Client: The target is profilin, an actin-binding protein, here from the Bathycoccaceae. Its sequence is: MSGWDAMIESLSVIAVPDGDAAALSACCIADHAGNVWGQSAQFPGFNADEARALMALFADPIERASEGITIGGSRYVFLNGGDDYGVVRGKRGAQHGVVIKKTKTAFVIGIHGDNLETRQVSAHVEQFGDYLASQGM

The starting design is a 64-residue minibinder: MSKKEKRKAKTRKLLKKLSRPLKILMRMMKAGGKVSKEALEKVESEIFPLAKEIRKLIEEAKKD

Here is the predicted structure of the unmutated complex.
């Protein structure tokens, strides 16, 4: 309804430095309470329990890393991240990954498959979050 | 320039073109209900065709 659909379309496509463009498998922008502002058609969901766990992971990744990252009921192995950089990254098997950038008000979530590396998704998702932050979000 | 190189150049150009309307949209979304429907639709009309074109190029690349 709002401009969030256009926001999600912009989030969903990324440049690959030495290749063609690629698309995220799924993406979402939500607040820190788990209320979804926008999501791609194939995004698996996001809820208050998952947002709460994600906030706790950002705050104390050393204590919480073994719990992984759960988005839409799918669990990713924690790779790295926390509040120091405002980003967390996870993997699910060899081919899937997730990157979450936390801004003052939002989570920017990108999920990818084997067409992208988590590092490439992270560069894009973090830049998108920086754009939101530059506008006070 | 090869067909593949031309496609990559076009993709980078289209992705670059998204930057400005995206930032305008983000500012509008923060402002909330003070933004006219016409202004929002104008920005969306820039973004959606660009994203659609980029997705076409992604699909073409899969045929390589």
């Amino acid at each position: 309804m709002s401009g969030w659909d256009a926001m999600i379309e912009s989030l969903s496509v990324i440049a690959v430095p030495d290749g063609d463009a690629a698309a995220l498998s799924a993406c979402c922008i939500a607040d820190h309470a788990g209320n979804v502002w926008g999501q791609s058609a194939q995004f698996p969901g996001f809820n208050a329990d998952e947002a709460r766990a994600l906030m706790a992971l950002f705050a104390d990744p050393i204590e919480r890393a073994s719990e992984g990252i759960t988005i839409g009921g799918s669990r990713y192995v924690f790779l790295n991240g926390g509040d120091d950089y405002g980003v967390v990254r996870g993997k699910r098997g060899a081919q899937h990954g997730v990157v979450i950038k936390k801004t003052k008000t939002a989570f920017v979530i990108g999920i990818h498959g084997d067409n992208l590396e988590t590092r490439q998704v992270s560069a894009h998702v973090e830049q998108f979050g920086d754009y939101l932050a530059s506008q006070g979000m | 320039m090869s067909k593949k190189e031309k496609r990559k150049a076009k993709t980078r150009k289209l992705l670059k073109k998204l930057s400005r309307p995206l930032k305008i949209l983000m500012r509008m979304m923060k402002a909330g209900g003070k933004v006219s429907k016409e202004a929002l639709e104008k920005v969306e009309s820039e973004i959606f065709p660009l994203a659609k074109e980029i997705r076409k190029l992604i699909e073409e690349a899969k045929k390589d």

Where on the target does it sit?

Consultant: Its two helices lie across the target's N-terminal and C-terminal helices and the loop that follows the first of them. The target's helices offer nonpolar side chains such as M7, V13, F128 and Y131, while its loop carries the acidic D18 and D20. All structures and binding outcomes here are computed, with no confirmation by measurement. I flag target residues as such, and the rest are the binder's.

Client: The first step is E44L. Does this variant bind the target less well than the starting design?

Consultant: Yes, it is predicted to bind less well. E44, in helix 2, only brushes target S2, G3 and A6, and leucine adds just a faint touch on target M1. Elsewhere A51 gains packing against target E9, but L15 and R55 lose target V13, and R27 loses its hydrogen bond to target Q135. The extra hydrophobic surface seems to find little to cover. The starting design remains the current lead.

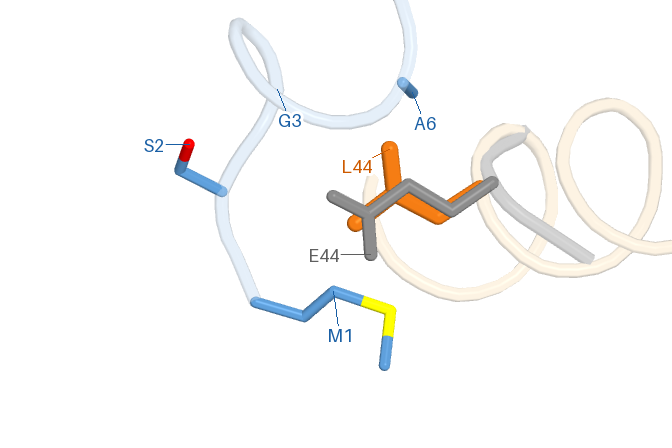
E44L beside target M1, S2, G3 and A6, with the old side chain in gray, the new one in orange and target residues in blue. Throughout, dashed lines are the polar contacts of just the one model drawn; the discussion ignores those that don't recur across predictions.

Client: Does L40F/F48Y improve affinity?

Consultant: No, predicted affinity drops. Both positions are in helix 2. L40 grazes target G3, whereas phenylalanine there makes no lasting contact. F48 rests against target D5, A6 and E9, and tyrosine gives up target D5 while adding a hydrogen bond to the backbone of target A6. Either change could be responsible, and neither is kept.

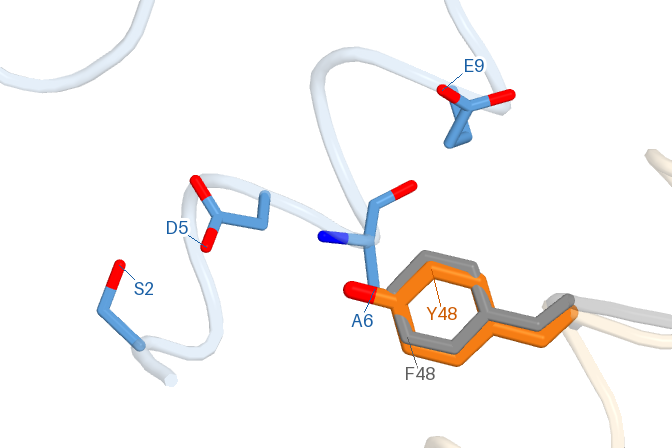
F48Y with target S2, D5, A6 and E9.

Client: Does K4E/R27W tend to improve or spoil binding?

Consultant: It is predicted to spoil it badly. In helix 1, K4 lightly touches target D20, and glutamate loses that touch, plausibly through charge repulsion. Tryptophan at 27 leans on target Q135 where arginine makes a hydrogen bond. M26 also loses target Q135, and K30 shifts its packing there from target G136 and M137. The cost could arise at either end of the helix, and the pair is dropped.

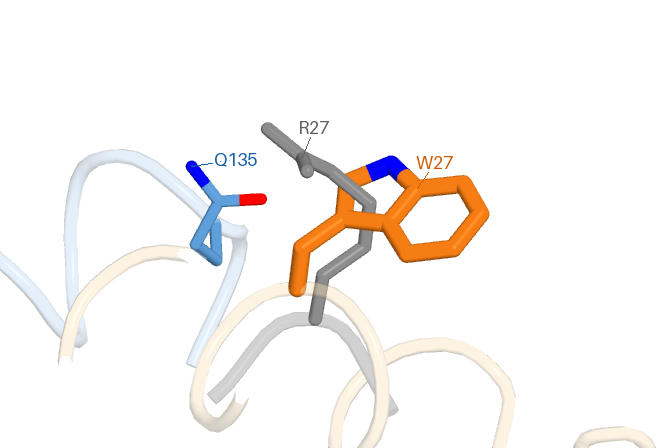
R27W with target Q135.

Client: Does the M26L variant bind less well than the current lead?

Consultant: Yes, less well in the prediction. M26, in helix 1, reaches between the target's terminal helices, meeting its M7, F128, Y131, L132 and Q135. Leucine loses target F128 and Q135. Neighbors gain and lose packing, and R27's hydrogen bond disappears. Methionine's longer, flexible chain probably fits where a branched one cannot, so it stays.

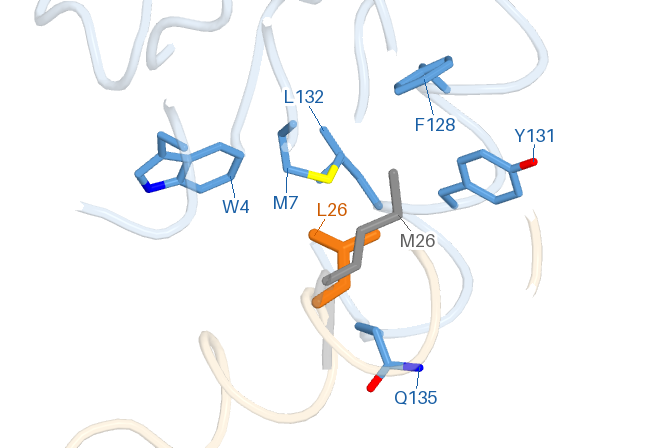
M26L among target W4, M7, F128, Y131, L132 and Q135.

Client: Is affinity improved by I58W?

Consultant: No, computed affinity falls. I58, in helix 2, lies against target A21, A22 and A23, and tryptophan covers the same alanines. K8 even gains target D18, and A51 target E9, so the contacts don't explain the loss. The large ring may simply fit this loop less comfortably. Isoleucine is retained.

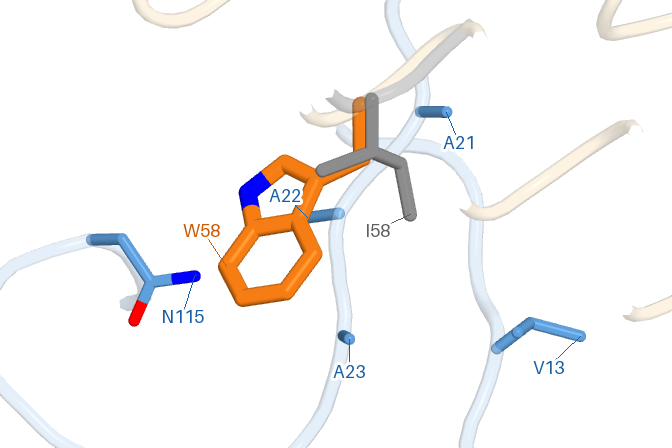
I58W with target V13, A21, A22, A23 and N115.

Client: Does R27Y/L40A tend to help or harm binding?

Consultant: It is expected to harm it greatly. Tyrosine replaces R27's hydrogen bond to target Q135 with packing, and alanine at 40 loses a faint touch on target G3. K30 again slips off target G136 and M137. Both variants with an aromatic residue at 27 show that shift, which casts suspicion on the ring, though each carries a second change. The current lead stands.

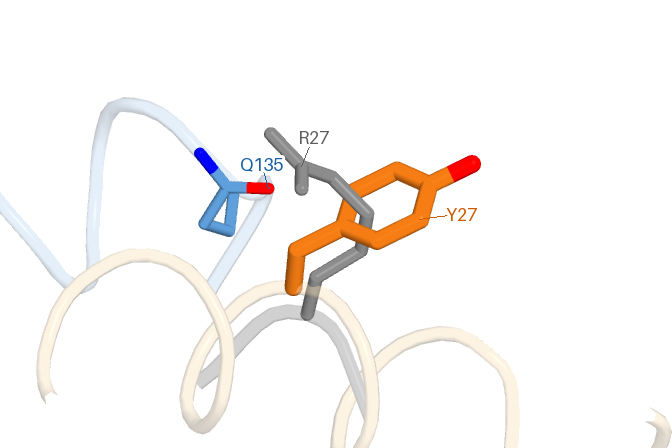
R27Y with target Q135.

Client: Does the K4R/F48Y variant bind less well than the current lead?

Consultant: No, it is modelled as binding about as well. Arginine at 4 turns a light touch on target D20 into a salt bridge, and Y48 again trades packing against target D5 for a hydrogen bond to the backbone of target A6. The salt bridge might offset a cost from tyrosine, or both changes might be nearly neutral. Neither is carried forward.

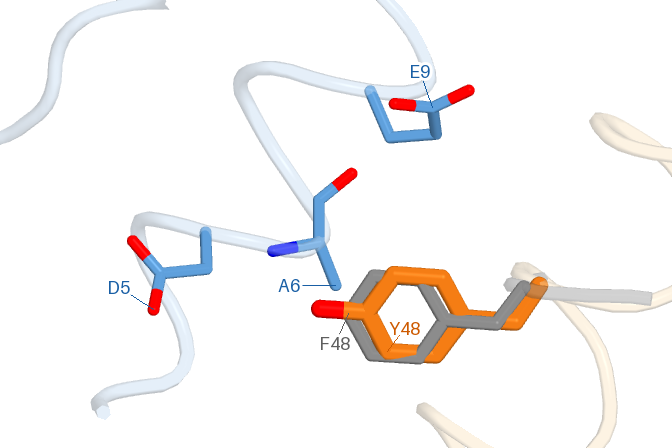
F48Y with target D5, A6 and E9.

Client: Does K8I improve affinity?

Consultant: Yes, predicted affinity improves. Position 8, in helix 1, sits against G19 and D20 of the target's loop with either side chain, so the contacts alone give no reason. Lysine forms no salt bridge there despite the nearby acid. I infer that the position mainly supplies packing, which isoleucine offers without the cost of partly burying a charge. The K8I variant becomes the current lead.

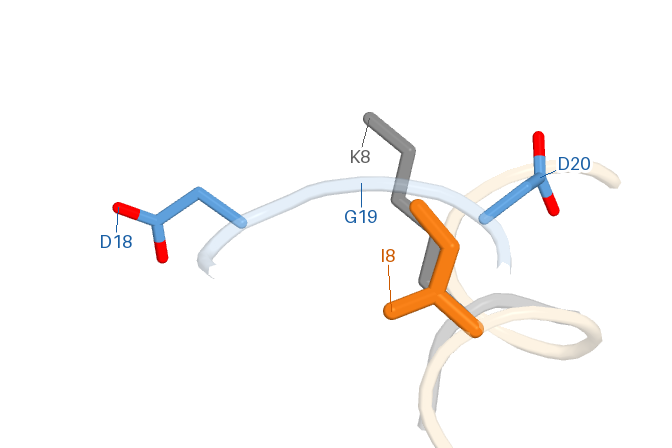
K8I with target D18, G19 and D20.

Client: On that background, does M26L tend to improve or spoil binding?

Consultant: It spoils predicted binding, this time severely. Leucine picks up target W4 but again gives up target F128 and Q135. As before, R27 loses its hydrogen bond and M29 loses target M7, while L22 gains target M7 and K30 target Q135. The repetition supports the idea that methionine's shape matters both for its own contacts and for its neighbors'. M26 stays.

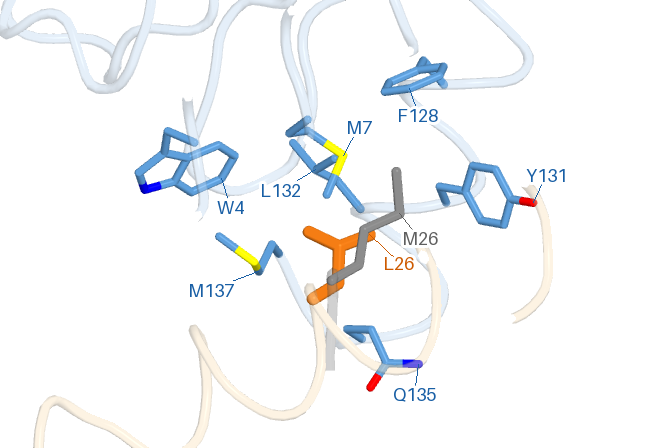
M26L among target W4, M7, F128, Y131, L132, Q135 and M137.

Client: Does the L18Y variant bind less well than the current lead?

Consultant: Yes, far less well by the prediction. L18, in helix 1, skims target S10 and V13. Tyrosine settles against target S10, but L15 loses target V13, and hydrogen bonds vanish from R27 to target Q135 and from R55 to target S12. The larger ring may wedge the surfaces apart, and it is not kept.

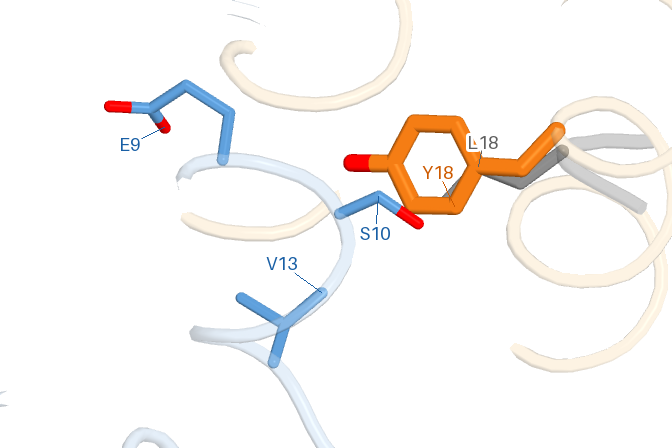
L18Y with target E9, S10 and V13.

Client: Does the S19K/K23I step raise affinity?

Consultant: Yes, computed affinity rises. Both positions are in helix 1, facing the target's C-terminal helix. S19 hardly reaches target Y131, whereas the longer lysine lies against it. Isoleucine at 23 keeps the old contact with target Y131 and adds target Q135. Fuller hydrocarbon cover around the aromatic ring is a plausible cause, though the credit can't be divided. Both changes join K8I in the current lead.

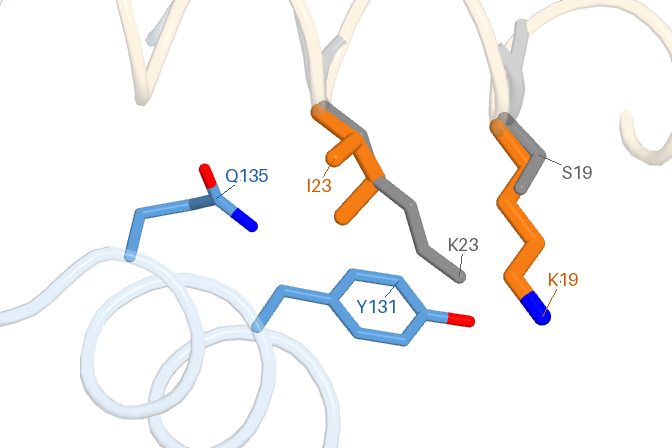
S19K/K23I with target Y131 and Q135.

Client: Does L25Y/K30E tend to strengthen or weaken binding?

Consultant: It is predicted to weaken it sharply, and the variant cannot be placed reliably on the target. In the current lead's helix 1, L25 fits against target G3, A6 and M7, while K30 contacts target G136 and M137 and donates a hydrogen bond to that glycine's backbone. Tyrosine may be too large, and glutamate cannot donate that bond and may be repelled by the target's C-terminus. Those are inferences from the old contacts only. Both changes are dropped.

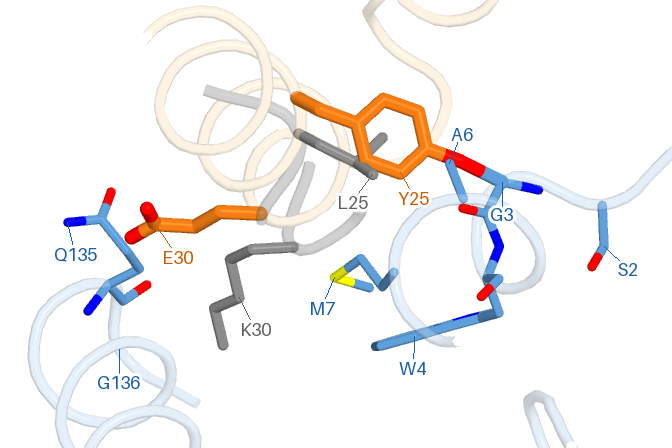
L25Y/K30E with target S2, G3, W4, A6, M7, Q135 and G136.

Client: Does the K6R variant bind less well than the current lead?

Consultant: No, it is expected to bind about as well. Neither side chain at this helix 1 position makes lasting contact with the target, and the positive charge is preserved, which probably explains the indifference. K6 stays.

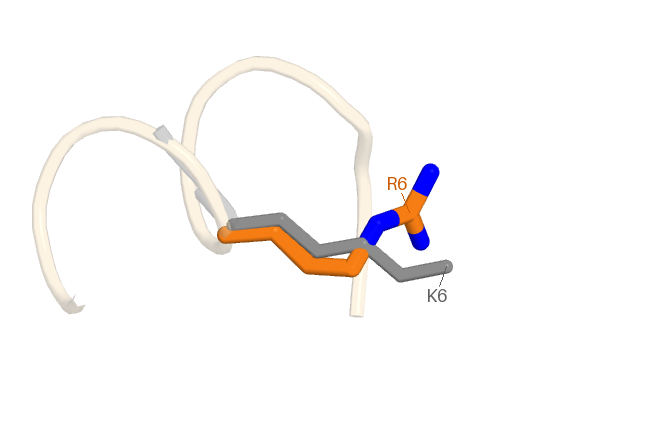
K6R, with no target residue near enough to be drawn.

Client: Does M29V/E44L improve affinity?

Consultant: No, predicted affinity drops steeply, and no trustworthy bound arrangement emerges. In the current lead, M29 in helix 1 covers target G3, W4 and M7, and E44 now makes a hydrogen bond to the backbone of target G3. Valine is shorter and less suited to a helix, and leucine's side chain cannot form that bond. E44L alone fares worse on the starting design, so it may contribute, but valine's share is unknown. Neither is kept.

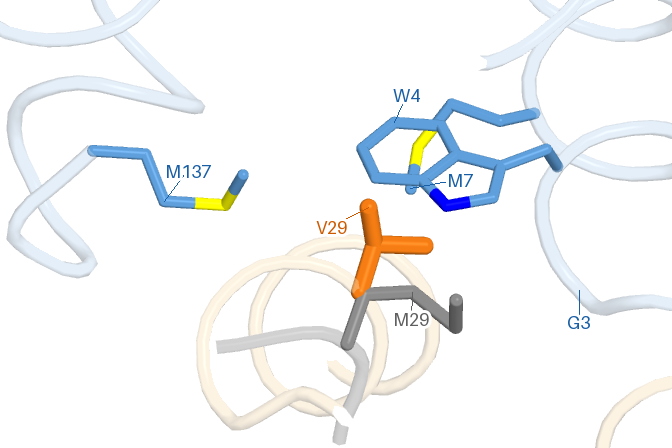
M29V laid onto the earlier design's pose, with target G3, W4, M7 and M137.

Client: Does I23L/I58T tend to improve or spoil binding?

Consultant: It seems to do neither in the prediction. Leucine at 23 holds target Y131 but loses target Q135, and threonine at 58 still meets target A21, A22 and A23. K4 gains a salt bridge to target D18, while L22 loses target Y131 and A61 loses target D20. These similarly sized replacements may be tolerated, or their effects may cancel. The current lead is unchanged.

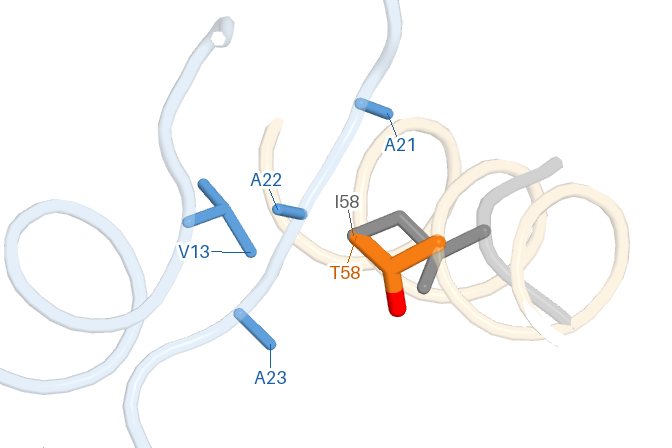
I58T with target V13, A21, A22 and A23.

Client: Does the R7Y/L18F variant bind less well than the current lead?

Consultant: Yes, it is predicted to bind far less well, with no dependable placement on the target. R7, in helix 1, forms a salt bridge with target D20 that tyrosine cannot make. Phenylalanine puts a ring where L18 skims target S10 and V13, recalling L18Y. Lost charge pairing, crowding or both could be at work, and the pair is discarded.

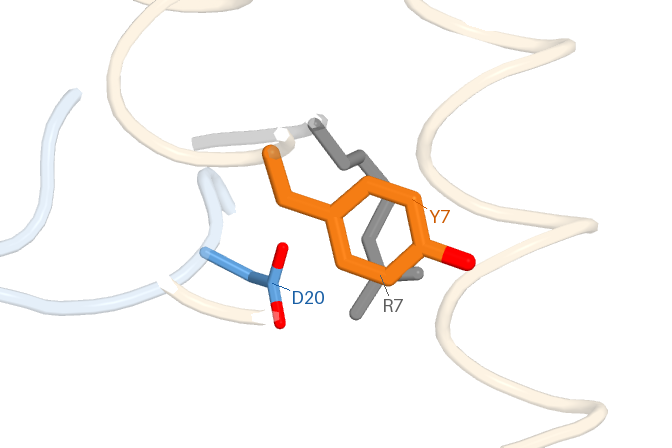
R7Y laid onto the earlier design's pose, with target D20.

Client: Which design is best overall?

Consultant: The one carrying K8I/S19K/K23I, which is predicted to bind better than the start and has a confidently modelled interface. Its sequence is: MSKKEKRIAKTRKLLKKLKRPLIILMRMMKAGGKVSKEALEKVESEIFPLAKEIRKLIEEAKKD

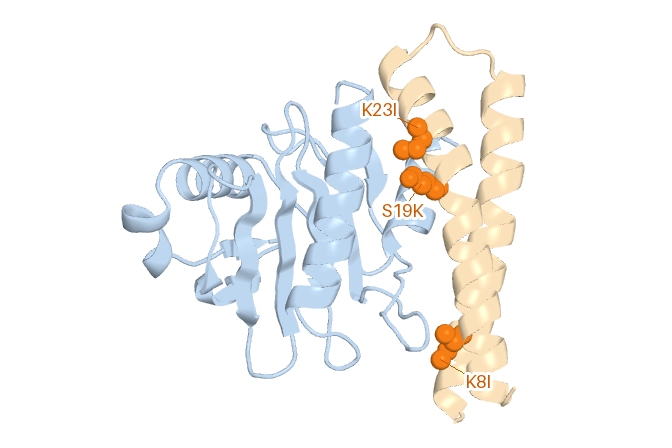
The whole final complex, with the target in pale blue, the binder in pale orange and the K8I/S19K/K23I side chains as orange spheres.

Client: So what does this target want from a binder?

Consultant: The predictions favor a nonpolar core of L22, L25, M26 and M29 against the target's terminal helices, with the clearest evidence for flexible methionine at 26. They also favor isoleucine at 8 against the target's loop, and K19 together with I23 over target Y131. L15 and I54 cover target V13, I47 and F48 cover target A6, and a compact side chain at 58 meets the target's run of alanines.

Around that packing, the favored design keeps salt bridges from R7 to target D20 and R55 to target E9, and hydrogen bonds from R27, K30 and E44 to target Q135, G136 and G3 respectively. Many of these roles rest on modelled contacts or paired changes alone.

The predictions argue against leucine at 26 or 44, tyrosine at 18 and tryptophan at 58. Less certainly, because the changes come in pairs, they disfavor aromatic rings at 7, 25 and 27, valine at 29 and an acid at 30. Overall they favor close aliphatic packing that leaves the polar contacts intact over added aromatic bulk.